Scientist: The target is the protein component of ribonuclease P from Pseudomonadota: MNGVPDTQPRSRFPRHKRLLTASDYQRVFQQPQKSGGRALTVLARPSGWELARLGLAIPRKQIRRAVERNRVKRLIRESFRRHQDLLRGLDVVVIGRSELAKKNTQGVFECLENHWRRVSDRCRGRGTC

The starting antibody Fv, numbered sequentially along each chain, is: VH: DVQLKQSGPGLVQPSQSLSITCTVSGFSLTSHNVHWVRQSPGKGLEWLGVINTLDRKEYNAAFISRLTISKDNSKSQVFFKMNSLQANDTGIYYCGRAKKLQRMDYWGQGTSVTVSS VL: DIQMTQTTSSLSASLGDRVTISCRASQDVDKYLNWYQQKPDGTVKLLIYYAKNLHSGVPSRFSGSGSGTDYSLTISNLEQEDIATYFCQQSLEFPYTFGGGTKLEIK

Co-folded model of the target and the binder:
Amino acid sequence: MNGVPDTQPRSRFPRHKRLLTASDYQRVFQQPQKSGGRALTVLARPSGWELARLGLAIPRKQIRRAVERNRVKRLIRESFRRHQDLLRGLDVVVIGRSELAKKNTQGVFECLENHWRRVSDRCRGRGTC
Amino acid sequence: DVQLKQSGPGLVQPSQSLSITCTVSGFSLTSHNVHWVRQSPGKGLEWLGVINTLDRKEYNAAFISRLTISKDNSKSQVFFKMNSLQANDTGIYYCGRAKKLQRMDYWGQGTSVTVSS
Amino acid sequence: DIQMTQTTSSLSASLGDRVTISCRASQDVDKYLNWYQQKPDGTVKLLIYYAKNLHSGVPSRFSGSGSGTDYSLTISNLEQEDIATYFCQQSLEFPYTFGGGTKLEIK
Repeated sequence: MNGVPDTQPRSRFPRHKRLLTASDYQRVFQQPQKSGGRALTVLARPSGWELARLGLAIPRKQIRRAVERNRVKRLIRESFRRHQDLLRGLDVVVIGRSELAKKNTQGVFECLENHWRRVSDRCRGRGTC
Repeated sequence: DVQLKQSGPGLVQPSQSLSITCTVSGFSLTSHNVHWVRQSPGKGLEWLGVINTLDRKEYNAAFISRLTISKDNSKSQVFFKMNSLQANDTGIYYCGRAKKLQRMDYWGQGTSVTVSS
Repeated sequence: DIQMTQTTSSLSASLGDRVTISCRASQDVDKYLNWYQQKPDGTVKLLIYYAKNLHSGVPSRFSGSGSGTDYSLTISNLEQEDIATYFCQQSLEFPYTFGGGTKLEIK
């Protein structure tokens, strides 16, 4: 019994899990399901594809330090990676606000999990998604 | 019974267009994606493109300049059009349905296309 | 693009044999790997999806395994009806790509 090492790239943020173009982002912005709070806003829209994709909008005027932006981007990507089944079929954009940089790691993960669930439920609401 | 029935010409002159209609039954085009694949002696199986349940499309970059996929959900028809055929476009063209895990579980019978040089 | 390689293009085996067909991806495909059977008349059937799941109606003598870049299709107890060409296909990202096929013949 050799355990199969789980080095699967689905636990990373590869190109196929990303929104890559301005057009990708604009499709989500047009008619999204939203969930927002003080730290961030999550937008989601069904894509017709099976795999979830993530786009990040962490504006420099909200989080001015590059180190802080990179930290929150990494945490968002990690949480997204852990919630692939919940987010399946959705194009998702996370918009970061200044309060996001002030949260510790646990606070960021709890915040994201709540928003992931809310947008997913709204996309799967009656007669949608 | 799930079926994908293909129509279209078998012999095509160089530089002309190929049009194939894939008529589906036993499922809805709003519940399943339809993929197009061809098989040629020189290149084997090649994926050409897909139209999904929300009318979004993806094309193989090698064909995007001359390939159009469209559909009419109410008629259960998917349309494949490829322009500017050359001899190396000779092969068998298939449509197939897919939904979860991106697998083509039912294939059409194939349309044999010969482009004489 | 992700290249799919089936190094064995033709394979001869006897009825009752256990045969294994290999498929390698140029990069990790995260088990988004399907196997198809093409009969001599051109008919194509799905055998295995997501590396190891047997498609409905496919005999249990077919099985799939692998992860990462290396995948296999195994046919136990080979039967006459298994004469076909077998293709792997990655479905992780566009363009989807196929292996070159492995033609299975009975000795």

Colleague: All structures and outcomes here are computed, by comparing predicted interfaces, and none is measured.

Scientist: The first design changes heavy asparagine 52 to methionine and heavy leucine 101 to lysine. The start has no reliable pose, so their contacts are unknown. Is predicted affinity enhanced?

Colleague: No, diminished. The pose remains uncertain, so contacts cannot explain it. We keep the start.

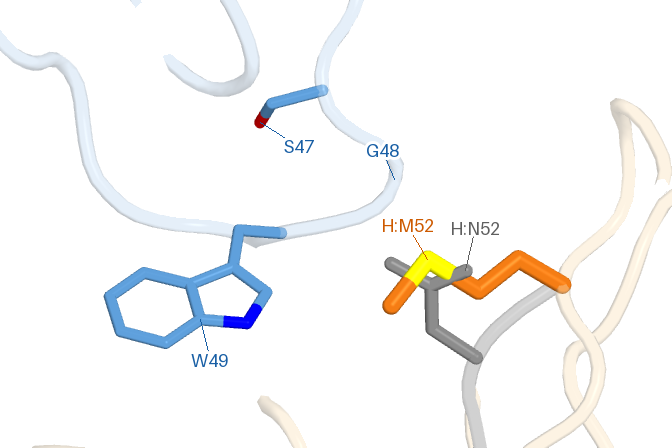
Heavy asparagine 52 to methionine near target Ser47, Gly48 and Trp49, with the old side chain gray, the new orange and the target blue. The close-ups each come from a single predicted structure, whose polar contacts are dashed; the text goes by what most predictions agree on, which may be fewer bonds.

Scientist: Take light leucine 92 to isoleucine and light glutamate 93 to aspartate, again without known contacts. What is your estimate for binding?

Colleague: It strengthens, by this estimate, and both mutations stay. A pose emerges with both residues against the target's His16. Branching and a shorter acid may fit there better, but their effects are not separated.

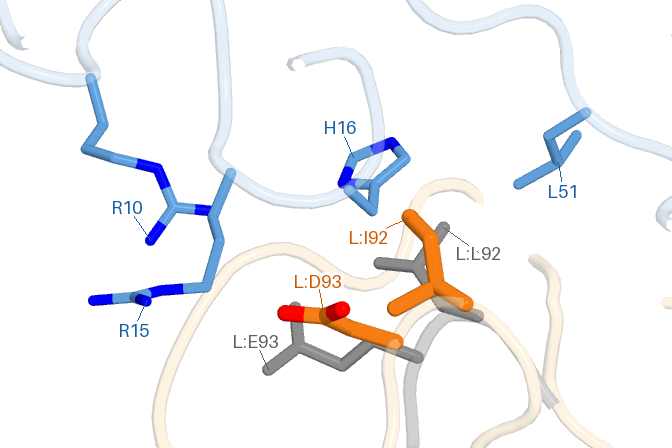
Light leucine 92 to isoleucine and glutamate 93 to aspartate, with target Arg15 and His16.

Scientist: Heavy threonine 53 to lysine comes with light tyrosine 96 to tryptophan. The threonine grazes the target's Gly48, and the tyrosine has no steady contact. What happens to affinity?

Colleague: It is predicted to rise greatly, and both carry forward. Heavy Lys53 packs against Gly48, perhaps through its longer reach, and heavy Gln102 now meets target Glu50 and Leu51. Light Trp96 makes no steady contact, though it could help indirectly.

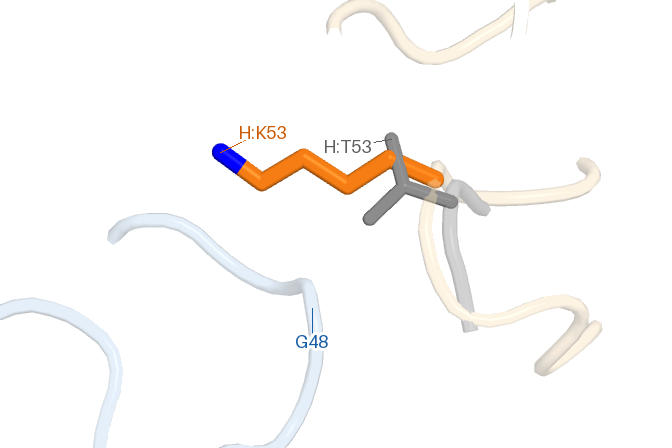
Heavy threonine 53 to lysine, with target Gly48.

Scientist: Now heavy glutamine 102 to histidine and light isoleucine 92 to tryptophan. The glutamine rests on target Glu50 and Leu51, its backbone hydrogen-bonding to Glu50. The isoleucine touches target His16. Gain, loss or no change?

Colleague: A large predicted loss, with no dependable pose. Either ring may be too bulky for its place.

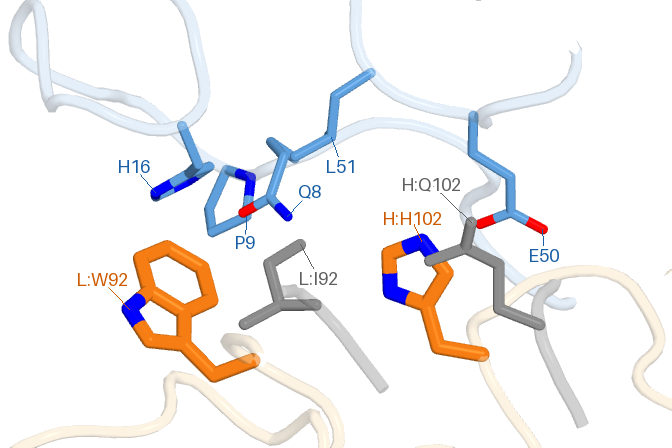
Heavy glutamine 102 to histidine and light isoleucine 92 to tryptophan, with target His16, Glu50 and Leu51.

Scientist: With light isoleucine 92 to glycine and light phenylalanine 94 to leucine, where the old residues touch target His16 and Trp49 respectively, does the antibody hold on as well?

Colleague: No, it is predicted to hold far less well, and the pose becomes uncertain. Glycine removes a side chain and leucine an aromatic face, so either could cost packing.

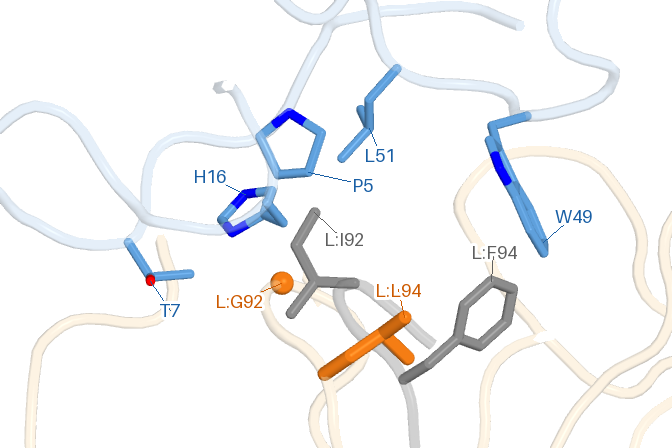
Light isoleucine 92 to glycine and phenylalanine 94 to leucine, with target His16 and Trp49.

Scientist: Consider heavy leucine 101 to tyrosine and light isoleucine 92 to glutamine. The leucine's backbone bonds to target Glu50, and the isoleucine lies against target His16. How does this fare against the best design so far?

Colleague: Worse, in the prediction. Both contacts survive, and heavy Arg56 even moves away from the like charge of target Arg53, so the contacts don't account for it.

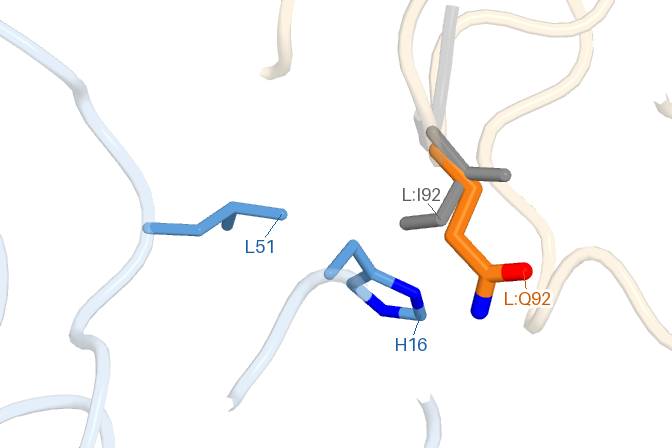
Light isoleucine 92 to glutamine, with target His16 and Leu51.

Scientist: Does heavy leucine 101 to glutamate alone, at that same backbone bond, enhance predicted affinity?

Colleague: No, it is greatly diminished. The glutamate touches target Trp49 and Glu50 and hydrogen-bonds to Glu50's backbone, but brings two negative charges together. Repulsion probably outweighs the added contact.

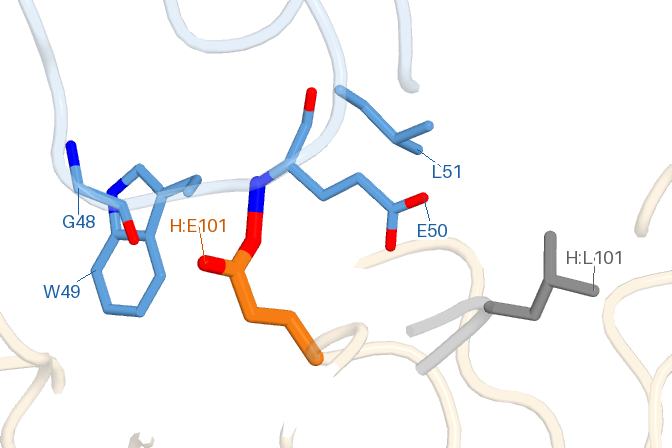
Heavy leucine 101 to glutamate, with target Trp49 and Glu50 and the old binder overlaid on the new pose.

Scientist: Heavy Gln102 sits on target Glu50 and Leu51. Would you estimate that heavy glutamine 102 to alanine strengthens, weakens or preserves binding?

Colleague: Weakens it greatly, by this estimate. Alanine keeps only Leu51. Heavy Asn33, His35 and Ala98 pick up Glu50, but heavy Asn52 and Leu101 lose their hydrogen bonds to target Gly48 and Glu50. The amide side chain may help keep this target loop seated.

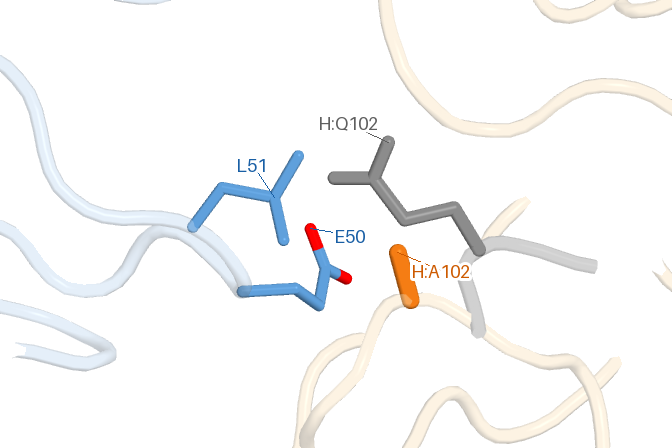
Heavy glutamine 102 to alanine, with target Glu50 and Leu51.

Scientist: Heavy Arg56 lies against target Arg27, close to the positive charges of that residue and target Arg53, and bonds to target Ser47's backbone. What does heavy arginine 56 to glutamine do?

Colleague: It sharply reduces predicted affinity, leaving no trustworthy pose. Arginines can stack despite their charge, and that packing and the long hydrogen-bonding reach may outweigh the repulsion.

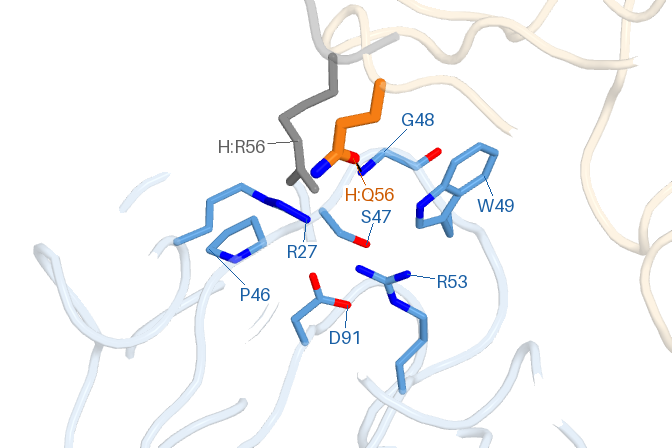
Heavy arginine 56 to glutamine, with target Arg27, Ser47, Arg53 and Asp91.

Scientist: Light Asp30 has no steady target contact. Gain, loss or no change from light aspartate 30 to glutamate?

Colleague: A predicted gain, and it joins the best design so far. The glutamate hydrogen-bonds to target His16 and forms a salt bridge with target Lys17. One extra methylene seems to bring the same charge within reach.

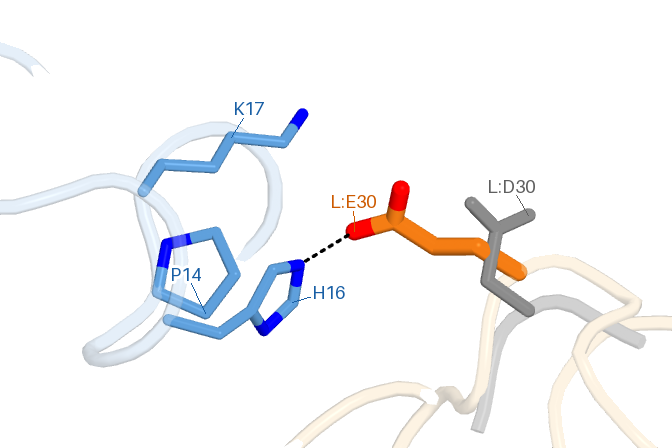
Light aspartate 30 to glutamate, with target His16 and Lys17.

Scientist: Next are heavy lysine 57 to valine and heavy leucine 101 to glycine. The lysine brushes target Trp49, and the leucine has its backbone bond to target Glu50. Does the hold last?

Colleague: It is predicted to loosen. Valine has no steady contact and glycine only skims Glu50, while heavy Gln102 loses its backbone bond and its contact with target Leu51. Glycine may make the loop too flexible, though valine could contribute.

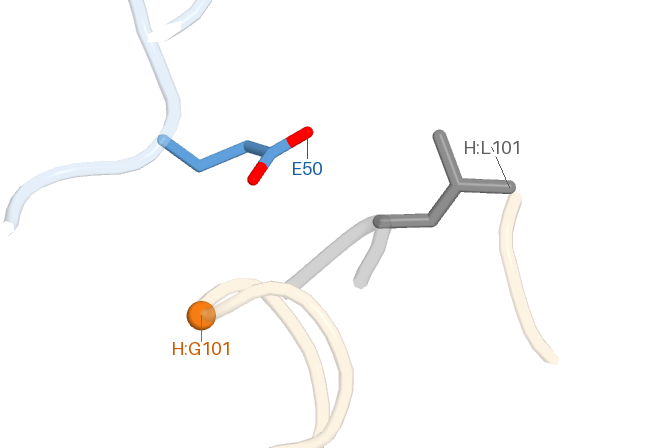
Heavy leucine 101 to glycine, with target Glu50 and the old binder overlaid on the new pose.

Scientist: How does heavy glutamine 102 to asparagine with light isoleucine 92 to valine fare? These are the residues on target Glu50 and Leu51, and on target His16.

Colleague: About equally, by prediction, so the best design so far stands. Asparagine touches Glu50 without the backbone bond or Leu51, and valine still meets His16. Keeping an amide and a branched hydrophobe may be enough.

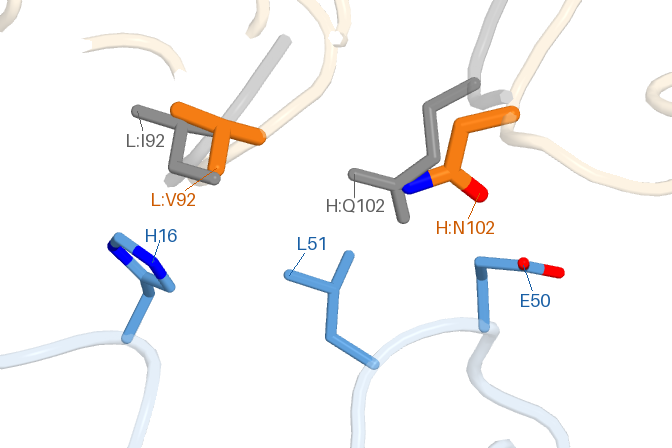
Heavy glutamine 102 to asparagine and light isoleucine 92 to valine, with target His16, Glu50 and Leu51.

Scientist: Heavy Leu54 covers target Pro46, Ser47 and Gly48, and light Phe94 touches target Trp49. Do heavy leucine 54 to glutamate and light phenylalanine 94 to tryptophan enhance affinity?

Colleague: No, predicted affinity is much diminished. The tryptophan keeps Trp49 and adds a backbone bond to target Arg15, but the glutamate retains only Gly48. Lost hydrophobic cover is a plausible cause, though it is not isolated.

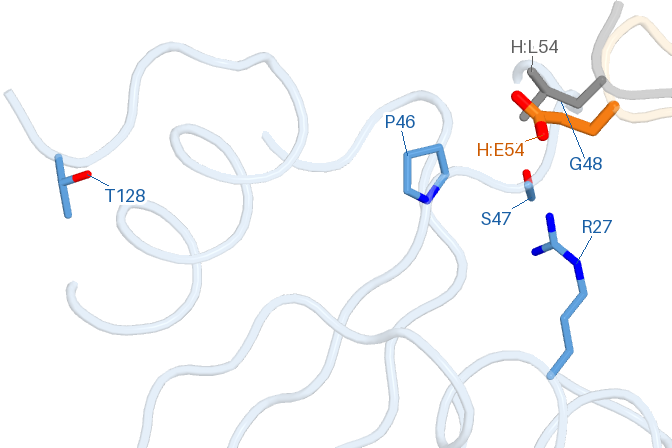
Heavy leucine 54 to glutamate, with target Pro46, Ser47 and Gly48.

Scientist: What is your estimate for heavy glutamate 58 to lysine with light glutamate 30 to glutamine? The former rests against target Trp49, and the latter bonds to target His16 and Lys17.

Colleague: Binding weakens greatly, by this estimate, and no pose is reliable. Both mutations remove negative charge, which probably suits this basic target poorly, and glutamine cannot form the salt bridge.

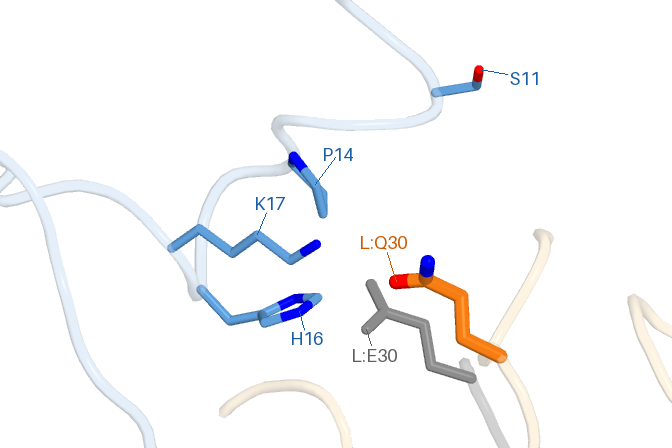
Light glutamate 30 to glutamine, with target His16 and Lys17 and the variant overlaid on the earlier pose.

Scientist: And heavy glutamine 102 to leucine, at target Glu50 and Leu51, with light glutamate 30 to tyrosine, at target His16 and Lys17?

Colleague: They reduce predicted affinity steeply. Leucine keeps the packing but not the backbone bond, and tyrosine trades its polar bonds for packing against target Pro14 and His16. Heavy Leu101's bond to Glu50 and light Asp93's contact with His16 also go. Packing seems a poor substitute for polar contacts here.

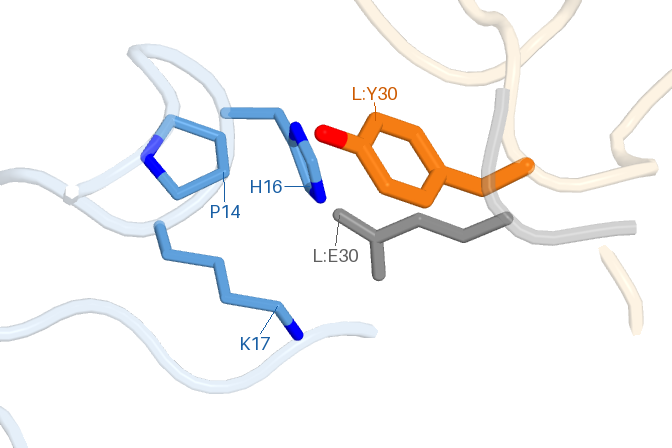
Light glutamate 30 to tyrosine, with target Pro14, His16 and Lys17.

Scientist: Heavy Arg56 now bridges to target Asp91 while lying against target Arg27, and light Glu30 holds target His16 and Lys17. Gain, loss or no change from heavy arginine 56 to leucine with light glutamate 30 to isoleucine?

Colleague: A large predicted loss. Leucine keeps only Arg27, and isoleucine has no steady contact. Both salt bridges vanish, as do light Asp93's bridge to target Arg15 and heavy Asn52's bond to target Gly48. Losing those charge pairs probably explains much of it.

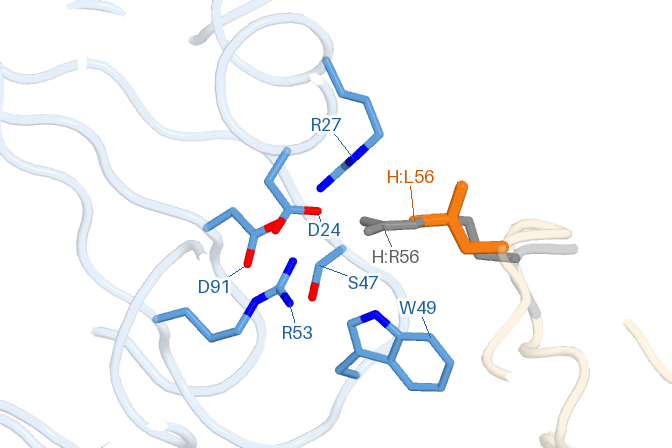
Heavy arginine 56 to leucine, with target Arg27 and Asp91.

Scientist: Which design is best overall?

Colleague: The one with heavy Lys53 and light Glu30, Ile92, Asp93 and Trp96. It has a confident modelled interface and is predicted to bind far better than the start: VH: DVQLKQSGPGLVQPSQSLSITCTVSGFSLTSHNVHWVRQSPGKGLEWLGVINKLDRKEYNAAFISRLTISKDNSKSQVFFKMNSLQANDTGIYYCGRAKKLQRMDYWGQGTSVTVSS VL: DIQMTQTTSSLSASLGDRVTISCRASQDVEKYLNWYQQKPDGTVKLLIYYAKNLHSGVPSRFSGSGSGTDYSLTISNLEQEDIATYFCQQSIDFPWTFGGGTKLEIK

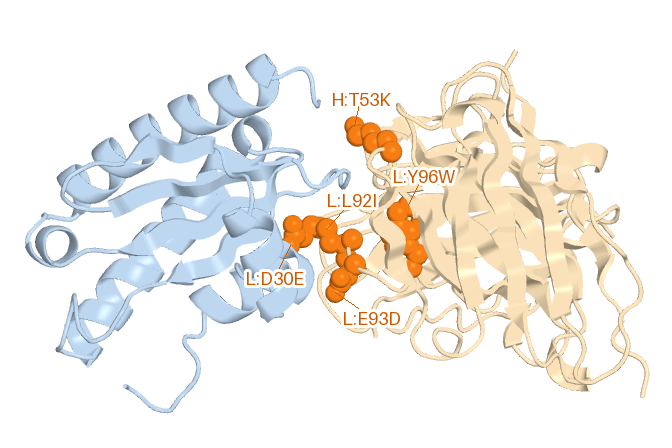
The whole final complex, with the target pale blue, the binder pale orange and the side chains that differ from the start as orange spheres.

Scientist: What does this target want from a binder?

Colleague: The predictions favor gripping its loop from Ser47 to Leu51. Heavy Asn33 and Asn52 hydrogen-bond to that loop's backbone, heavy Lys53 and a hydrophobic heavy Leu54 cover Gly48, and heavy Val50, heavy Glu58 and light Phe94 surround Trp49. At the target's Glu50, they favor leucine at heavy 101 and an amide at heavy 102. Heavy 56 wants arginine, which reaches target Arg27 and Asp91.

For the target's Arg15, His16 and Lys17, they favor glutamate at light 30, aspartate at light 93 and a modest branched hydrophobe at light 92. Avoid an acid at heavy 101, alanine at heavy 102 and glutamine at heavy 56. Less certainly, since those mutations come in pairs, avoid neutralizing light 30 or putting large rings or glycine at light 92.